Nanobody mutants against a DUF1444 family protein

The target was a DUF1444 family protein from an Anaerolineae bacterium, possibly a single domain of it.

Target sequence: MLVCETNDGYAATRVLLPDLMDDWARRIPGRMLIGIPNRDFLIAFSDRDPQHVAAITSQVRRDARRREHALTPELLVWQAGRIRALDPHH

Starting nanobody (VHH), numbered sequentially along the chain: QVQLVESGGGLVQAGGSLRLACIASGRTFRIRAVAWFRQAPGKEREFVAAILRRIGLTYYGESVKGRFTISRDNAKNTVYLQMNRLKPEDTAVYFCAAIISEEYSLSDENDYDFWGQGTQVTVSS

Backbone model:
């Protein structure tokens, strides 16, 4: 599990840096899931541990509702050099 | 700076429980995450569990998942490790560690900036 936590509003923008995201994805087994509940927090984790996925999903949604400068309550996925929303229906 | 002191180690029979405490002092407001690591004789240091300050997220190593619980008491600047259903293979020195850096891996010991001196846990069969 990889984290960036700042107080300057630039943690989440790291998802726009493909070399960094590719480096992080090599360190994560399976698919790399991403949470960016607001500007100051980025979390990257494996999809291969359902308990961690469920816990992090819940906490990302909660943090997005409770903090200023919210971005998204939903998880993203890094795949094939691109960031995408997780398919909420399948 | 940050100082970390562990307590609560000891001898316990297999199937028993212990609760470790990690007490932080100094510039504790800088702490972003606290973790427990352990090292058995002749083995490399192993990640046990971590708790993030920001979102209260807990994260566990595979060998302890479902048996150990990490928690935090902010009023006491203390992180606890509740260890249940202890096994002889849980015998190790347990270290508390803290992160102040902005980027980190929770399970990578090299990303931890401050360390306690460790507390011995011995589980007899």
């Amino acid at each position: 599990m990889l984290v960036c936590e700042t107080n300057d509003g630039y943690a989440a923008t790291r998802v726009l840096l493909p070399d960094l995201m590719d480096d992080w994805a090599r360190r994560i087994p399976g698919r790399m899931l991403i949470g960016i509940p607001n500007r100051d927090f980025l979390i990257a984790f494996s999809d291969r541990d359902p308990q961690h996925v469920a816990a992090i999903t819940s906490q990302v949604r909660r943090d997005a509702r409770r903090r200023e400068h919210a971005l998204t309550p939903e998880l993203l996925v890094w795949q094939a050099g691109r960031i995408r929303a997780l398919d909420p229906h399948h | 700076q940050v100082q970390l002191v562990e307590s609560g180690g000891g001898l316990v029979q297999a199937g028993g429980s212990l609760r470790l405490a990690c007490i932080a002092s100094g510039r504790t407001f800088r702490i972003r995450a606290v973790a427990w690591f352990r090292q058995a004789p002749g083995k490399e240091r192993e990640f046990v569990a971590a708790i993030l300050r920001r979102i209260g997220l807990t994260y566990y190593g595979e060998s302890v998942k479902g048996r150990f619980t990490i928690s935090r008491d902010n009023a006491k600047n203390t992180v606890y490790l509740q260890m249940n259903r202890l096994k002889p293979e849980d015998t190790a020195v347990y270290f508390c560690a803290a992160i102040i850096s902005e980027e980190y891996s929770l399970s990578d010991e090299n990303d931890y900036d401050f360390w306690g001196q460790g507390t011995q846990v011995t589980v007899s069969s």

All structures and changes in binding described here came from prediction, and none was measured.

1. R32H in CDR1 and Y104K in CDR3 were together predicted to impair binding severely relative to the starting design. The binder's R32 had rested against target E5 and hydrogen-bonded to its backbone, while Y104 had lain on target V3, pairing with it backbone to backbone. The mutant could not be placed reliably on the target, so the loss could not be traced to either mutation. The starting design remained the running best.

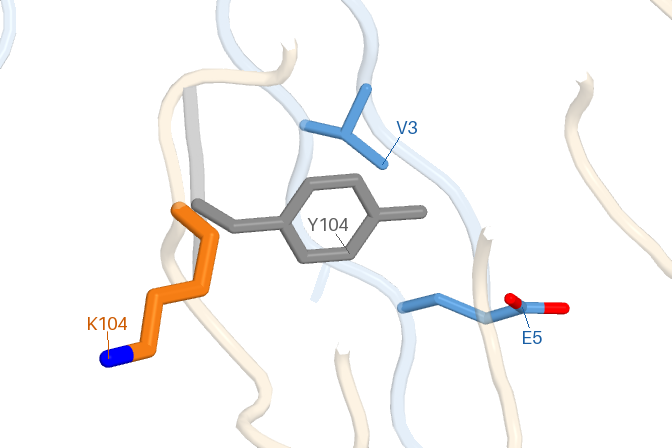
Y104K is shown near target V3 and E5, with the old side chain in gray, the new one in orange and the target's residues in blue. Throughout, dashed lines are the polar contacts of just the one model drawn; the text counts only contacts that most of the models share.

2. R32D with L57F, in CDR2, was predicted to leave binding about the same. The binder's D32 lost the hydrogen bond and put a negative charge beside target E5. Its F57 traded target M1, A55 and I56 for I43, Q59, V60 and D63, and its R54 swapped a salt bridge with target D63 for one with E5. Gains and losses may have cancelled, and neither mutation was kept.

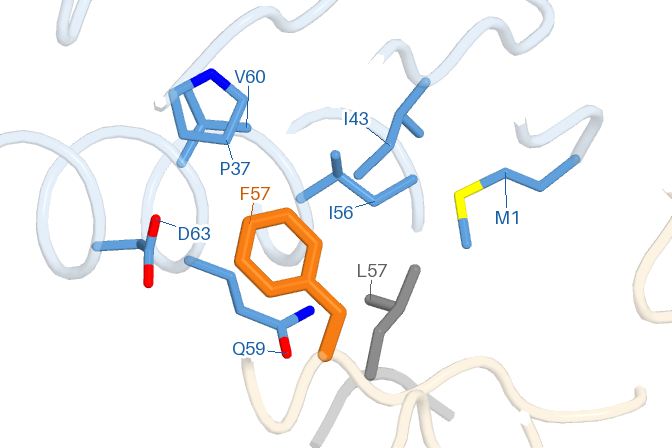
L57F is shown with target M1, I43, I56, Q59, V60 and D63.

3. The CDR3 mutant Y104L, D108E was predicted to bind far worse and was dropped. The binder's D108 had made no lasting contact, and the mutant's position on the target was too uncertain to read. This was the second such result after removing the ring at binder position 104, suggesting that an aromatic side chain mattered over target V3, although neither replacement was tested alone.

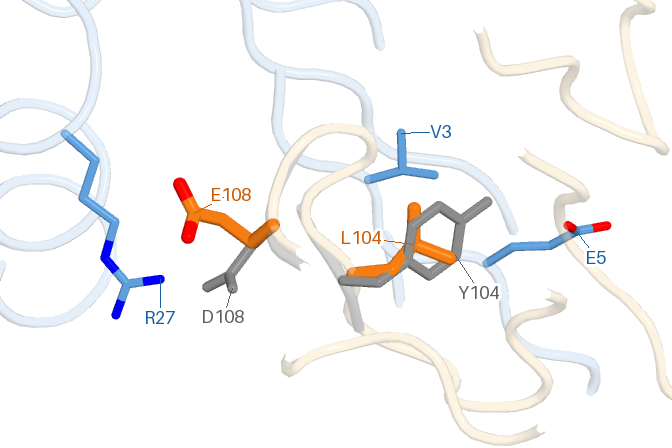
Y104L and D108E are shown with target V3, E5 and R27.

4. L52P and Y59F in CDR2, combined with Y104H, were predicted to destabilize the complex. The binder's H104 kept both the backbone pairing and the packing with target V3, and F59 added target I56 to its contacts with M1 and H52. However, binder P52 no longer reached target F41, and R54 lost its links to target N38, F41 and D63. Proline may have distorted CDR2, though the three mutations were not separated. The running best was unchanged.

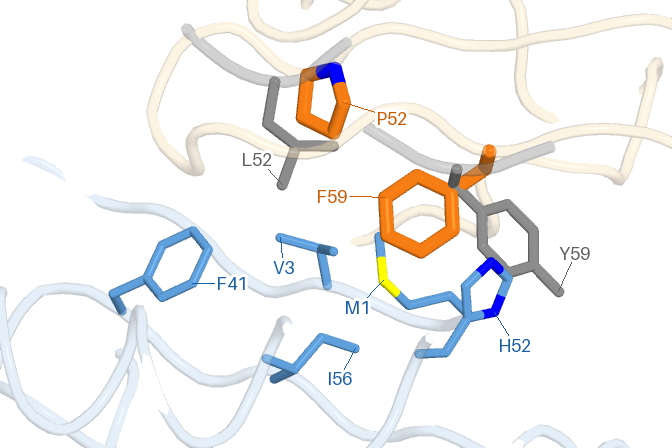
Y59F and L52P are shown with target M1, V3, F41, H52 and I56.

5. Y59L with L106M, in CDR3, was predicted to make little difference to binding. The binder's smaller L59 still touched target H52 but left M1. Its M106 kept the backbone hydrogen bond and packing with target M1 and also reached V3. One hydrophobic contact may simply have replaced another, and the mutant was not carried forward.

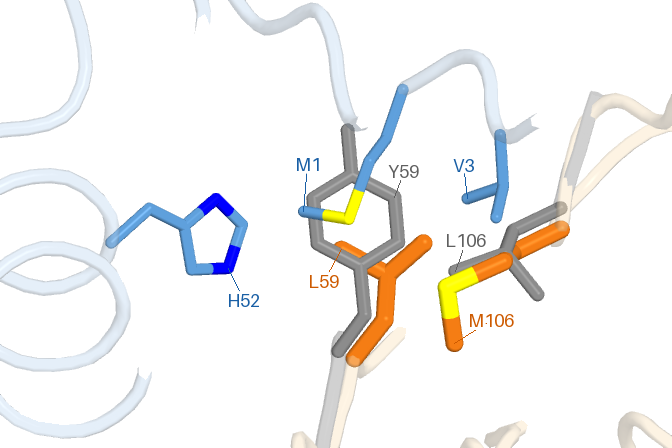
L106M and Y59L are shown with target M1, V3 and H52.

6. Y104F and S105D, neighbors in CDR3, were predicted to improve binding. The binder's F104 held target V3 just as tyrosine had, so the hydroxyl appeared dispensable. Binder S105 had only grazed target M1, L2 and R27, whereas D105 hydrogen-bonded to the M1 backbone and lay against L2. This closer fit at the start of the target chain could explain the gain, but the mutations came as a pair. The mutant became the running best.

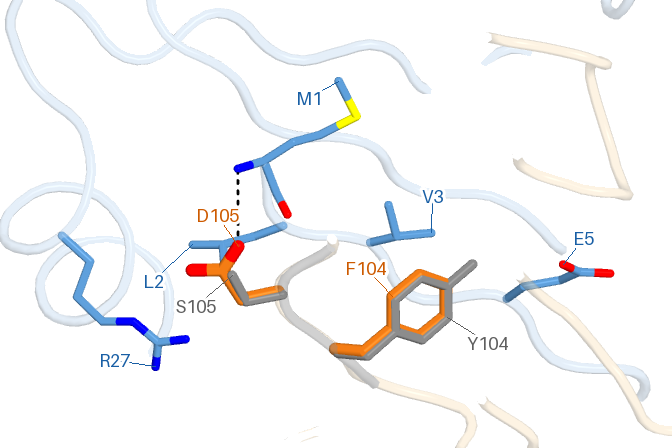
Y104F and S105D are shown with target M1, L2, V3, E5 and R27.

7. With G56E in CDR2 and L106P, the nanobody was predicted to bind better. The contacts did not explain this. Binder position 56 had no steady partner before or after, P106 stayed against target M1 but lost the backbone hydrogen bond, and D105 slipped off target L2. Proline restricts the backbone and might have held CDR3 in a suitable shape. Both mutations joined the running best.

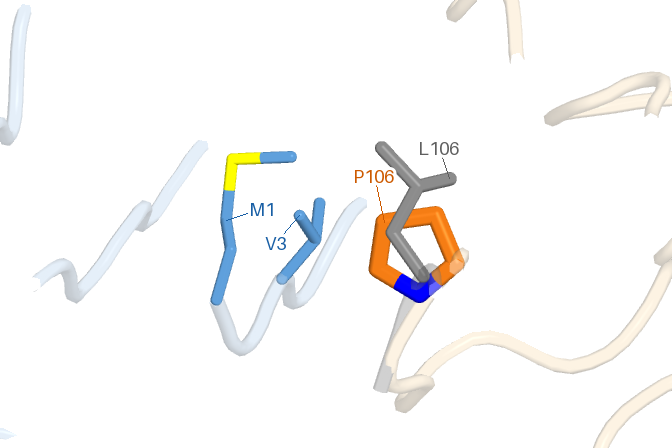
L106P is shown with target M1 and V3.

8. E103F and S107D, both in CDR3, were predicted to leave binding essentially unchanged. The binder's E103 had touched target C4 and R14 and formed a salt bridge with the latter. F103 gave up the bridge but contacted both residues and reached target W24, so added nonpolar contact may have offset the lost charge pair. Binder D107 only brushed target M1 and H52, and R54 moved its salt bridge from target D63 to D40. Mutant 7 stayed the running best.

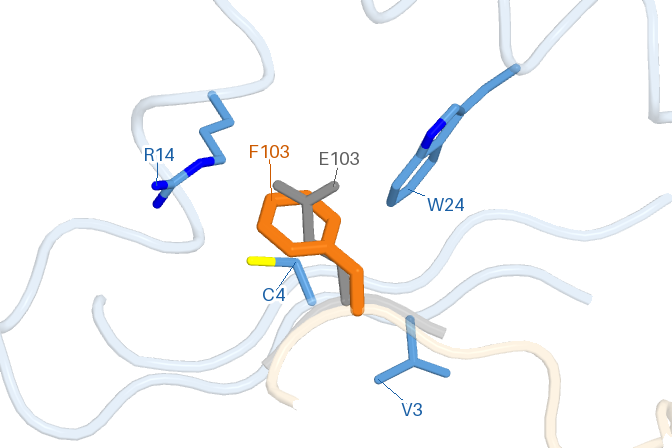
E103F is shown with target V3, C4, R14 and W24.

9. A large impairment of binding was predicted for L52N, E56Q and E103A together. The binder's A103 lost target R14 and scarcely reached V3 and C4, offering neither glutamate's charge nor phenylalanine's surface. Binder N52 made only glancing contacts, as leucine had in the running best. Q56 gained a backbone hydrogen bond to target Q59, but R54 lost target N38, F41 and D63. Both loops could have contributed to the loss, and the mutant was discarded.

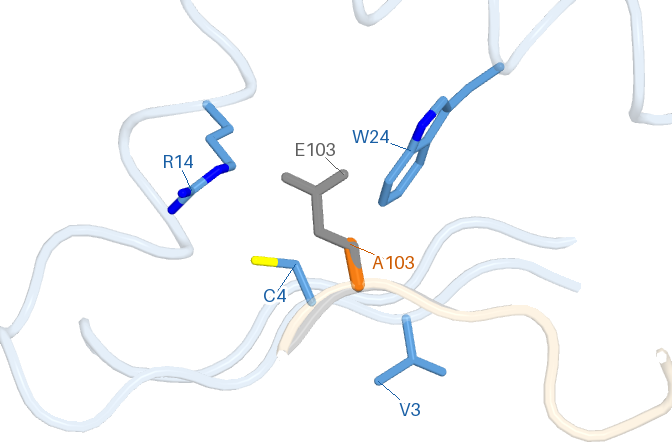
E103A is shown with target V3, C4, R14 and W24.

10. L52V, E103F and the CDR3 mutation N110S were predicted to impair binding and were not kept. The contacts offered no clear reason: binder V52 gained packing against target F41, F103 again met target C4, R14 and W24, and position 110 stayed out of contact. Since E103F had been tolerated in mutant 8, the cost may have come from the other two mutations or from the absence of S107D.

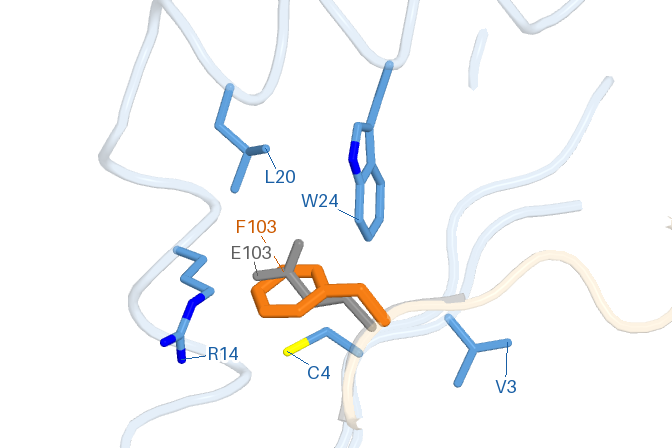
E103F is shown with target V3, C4, R14, L20 and W24.

11. The mutant carrying I55H in CDR2 and E102R in CDR3 was predicted to bind worse. Binder R102 kept the backbone pairing with target E5 and turned a like-charge approach to target D8 into a salt bridge. Binder I55 had nestled against target F41, Q59 and D63, and H55 stayed there with new hydrogen bonds to Q59 and D63. Meanwhile R54 lost target N38, F41 and D63. The new polar contacts may not have made up for disturbing CDR2, and the running best stood.

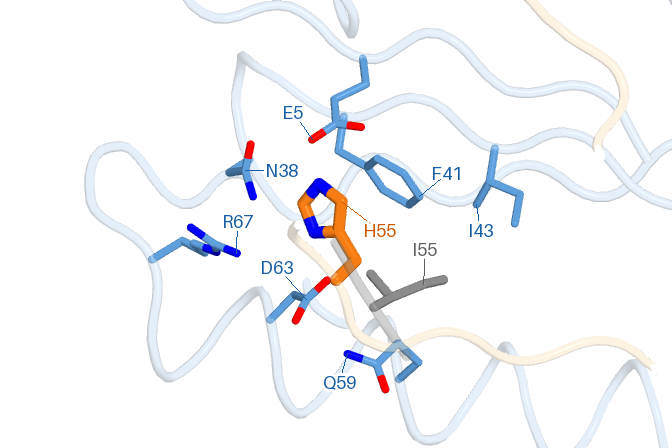
I55H is shown with target N38, F41, Q59, D63 and R67.

12. R32L with R54F, in CDR2, was predicted to destabilize the complex greatly. The binder's L32 still touched target E5, but its side chain could not hydrogen-bond to the backbone. Binder F54 lay against target P37, F41 and D63, without arginine's hydrogen bond to N38 or salt bridge with D63. A bulky ring may have suited this largely polar site poorly, though R32L could also have been responsible. Neither was retained.

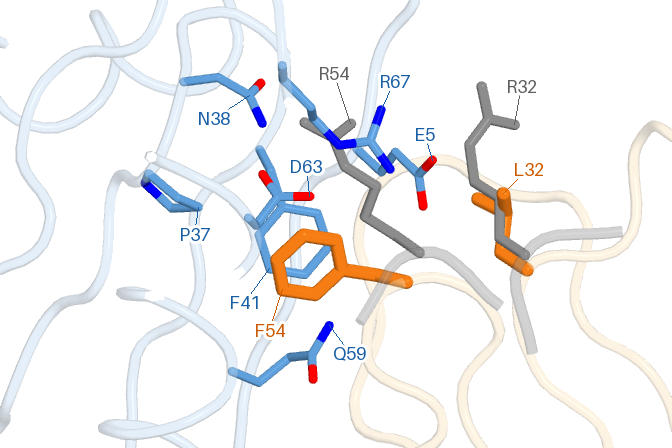
R54F and R32L are shown with target E5, P37, N38, F41, D63 and R67.

13. L52A and R54K were predicted to impair binding sharply and were set aside. Binder A52 lost even leucine's slight contact with target M1 and V3. K54 kept the positive charge but turned from target N38, F41 and D63 toward N7 and D40, while binder L57 left target A55 and I56 for I43. CDR2 appeared to have shifted, perhaps because L52 had supported the loop or because lysine drew it toward new partners.

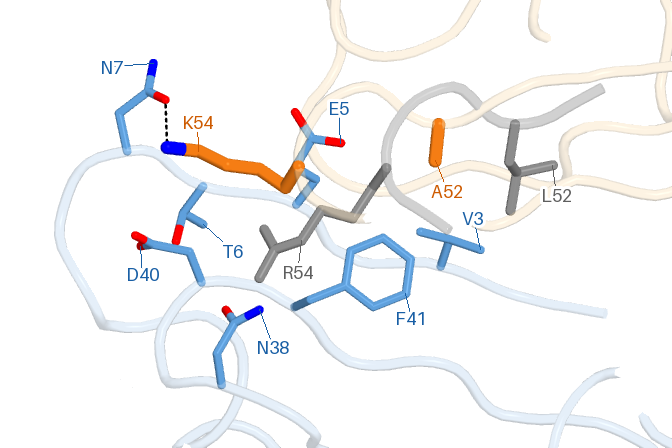
R54K and L52A are shown with target V3, E5, N7, N38, D40 and F41.

14. R53H in CDR2, with the reversion F104Y, was predicted to bind about as well as the running best. Binder H53 lost arginine's salt bridge with target E5, while E56 gained one with target R62, possibly in compensation. Binder Y104 made the same contacts with target V3 as phenylalanine, suggesting that either ring would serve. Mutant 7 was retained.

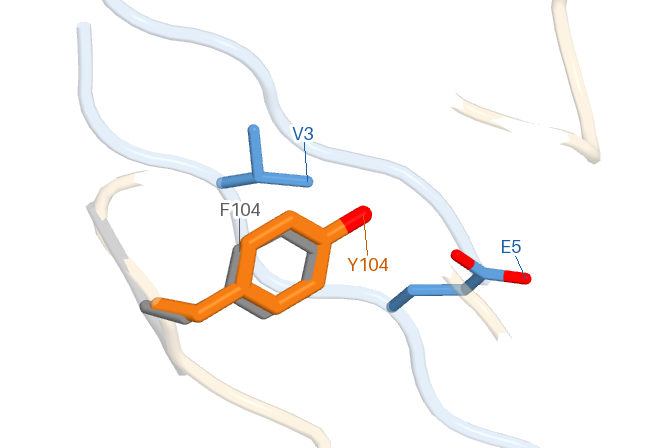
F104Y is shown with target V3 and E5.

15. R32S and E103D together were predicted to bind much worse. The binder's short S32 hardly reached target E5 and lost the hydrogen bond to its backbone. D103 kept the salt bridge with target R14 and the contact with C4, but no longer packed against R14. Binder R54 also left target N38 and D63 for E5. Shortening both side chains probably loosened the fit along the target's first strand, and the mutant was dropped.

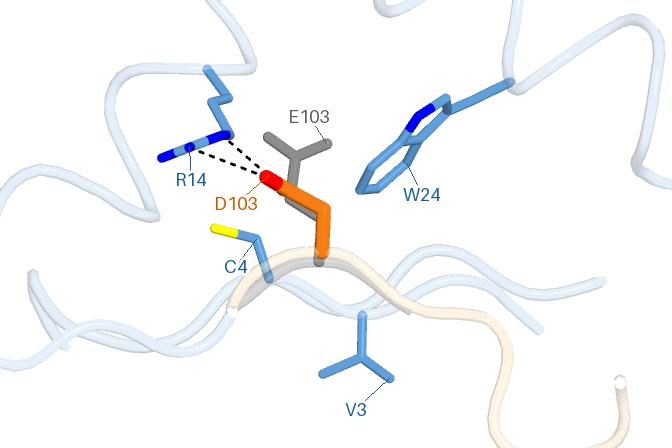
E103D is shown with target V3, C4, R14 and W24.

16. No appreciable change in binding was predicted for Y59I with the reversion D105S. Binder I59 covered target M1 and H52 as tyrosine had, so this site did not seem to need a ring. Binder D105 had made only faint contacts in the running best, while S105 hydrogen-bonded to the backbone of target M1 and P106 gained contact with target V3. The running best stayed as it was.

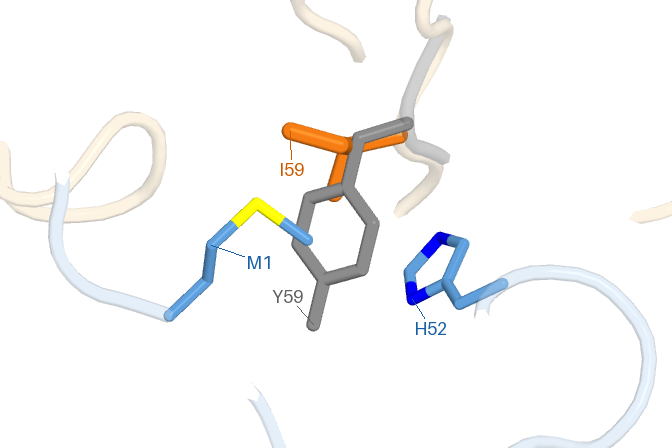
Y59I is shown with target M1 and H52.

17. R32L with R53Q was predicted to destabilize the complex and was not adopted. Both binder arginines had engaged target E5. L32 kept only the packing and Q53 lost the salt bridge, although binder R54 formed one in its place. Because losing R53 had been tolerated in mutant 14, R32L or the combined loss was the likelier cause.

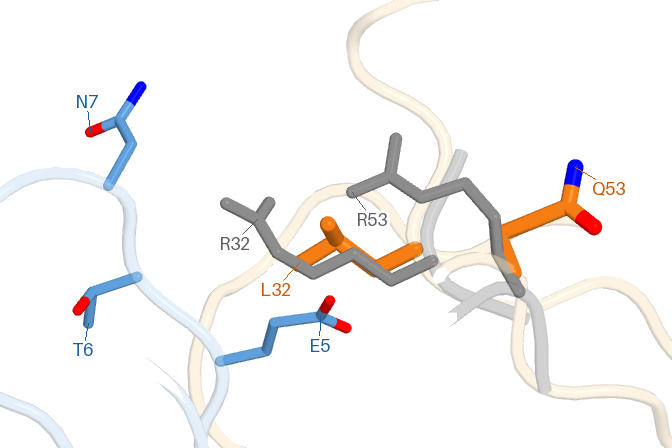
R32L and R53Q are shown with target E5, T6 and N7.

18. R54A, E103F and S107D were predicted to improve binding. Binder A54 kept the packing against target E5 and F41, shedding arginine's bonds to N38 and D63 but also its like-charge approach to R67. Binder F103 met target C4, R14 and W24, and D107 hydrogen-bonded to the backbone of target M1. Binder E56 gained a salt bridge with target R66, and framework Y60 and K65 engaged target Q51 as K65 left D49. Mutant 8 differed only in lacking R54A, so that mutation made the difference in this background. A small, neutral side chain may have relieved repulsion and let CDR2 settle, which lysine and phenylalanine would not do as readily. The mutant became the running best.

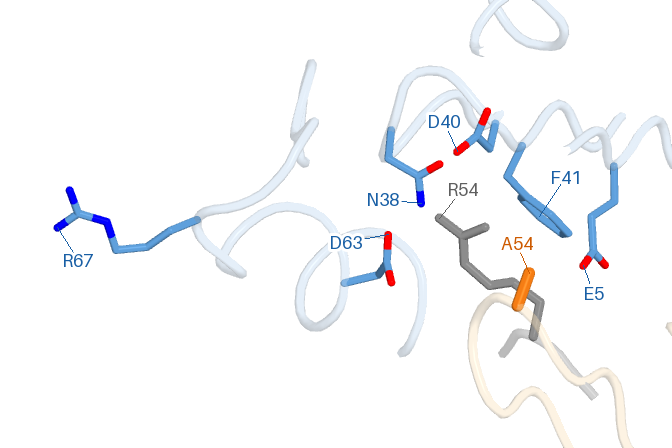
R54A is shown with target E5, N38, D40, F41, D63 and R67.

Mutant 18 was the best design overall, carrying R54A, G56E, E103F, Y104F, S105D, L106P and S107D. Its interface was modelled with confidence, and it was predicted to bind far better than the starting design.

Final sequence: QVQLVESGGGLVQAGGSLRLACIASGRTFRIRAVAWFRQAPGKEREFVAAILRAIELTYYGESVKGRFTISRDNAKNTVYLQMNRLKPEDTAVYFCAAIISEFFDPDDENDYDFWGQGTQVTVSS

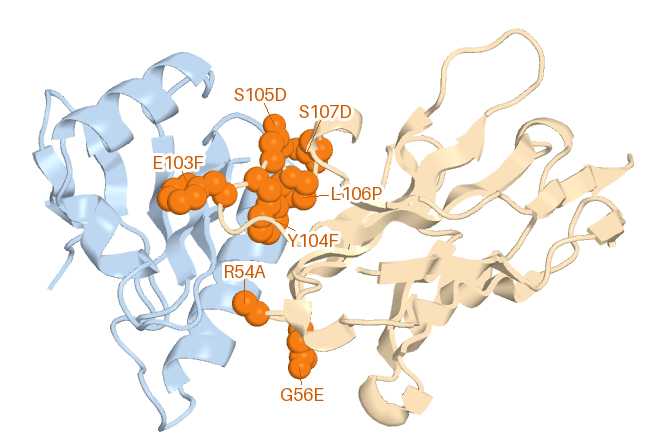
The final complex is shown with the target in pale blue, the binder in pale orange and the side chains that differ from the start as orange spheres.

The predictions favored a binder that paired with the target's first strand, through the backbones of binder positions 102 and 104 against target E5 and V3. Position 104 did best with phenylalanine or tyrosine. Position 103 suited either glutamate, bridging to target R14, or phenylalanine, reaching target C4, R14 and W24. Proline at 106 and aspartate at 107 fitted beside target M1, while 105 accepted serine or aspartate. Arginine was the safest choice at binder position 32, against target E5, with R53 supplying a less essential salt bridge.

In CDR2, the predictions favored alanine at 54, alongside F103 and D107, and nonpolar side chains at 55, 57 and 59 against target F41, M1 and the helix running from Q51 to D63. Glutamate at 56 complemented target R62 and R66.

The changes to avoid, each seen only in combination with others, were non-aromatic residues at binder position 104, short side chains at 103, histidine, leucine or serine at 32, lysine or phenylalanine at 54, and any tested replacement of L52. The pairing of I55H with E102R was also disfavored, showing that extra hydrogen bonds and salt bridges did not guarantee better predicted binding.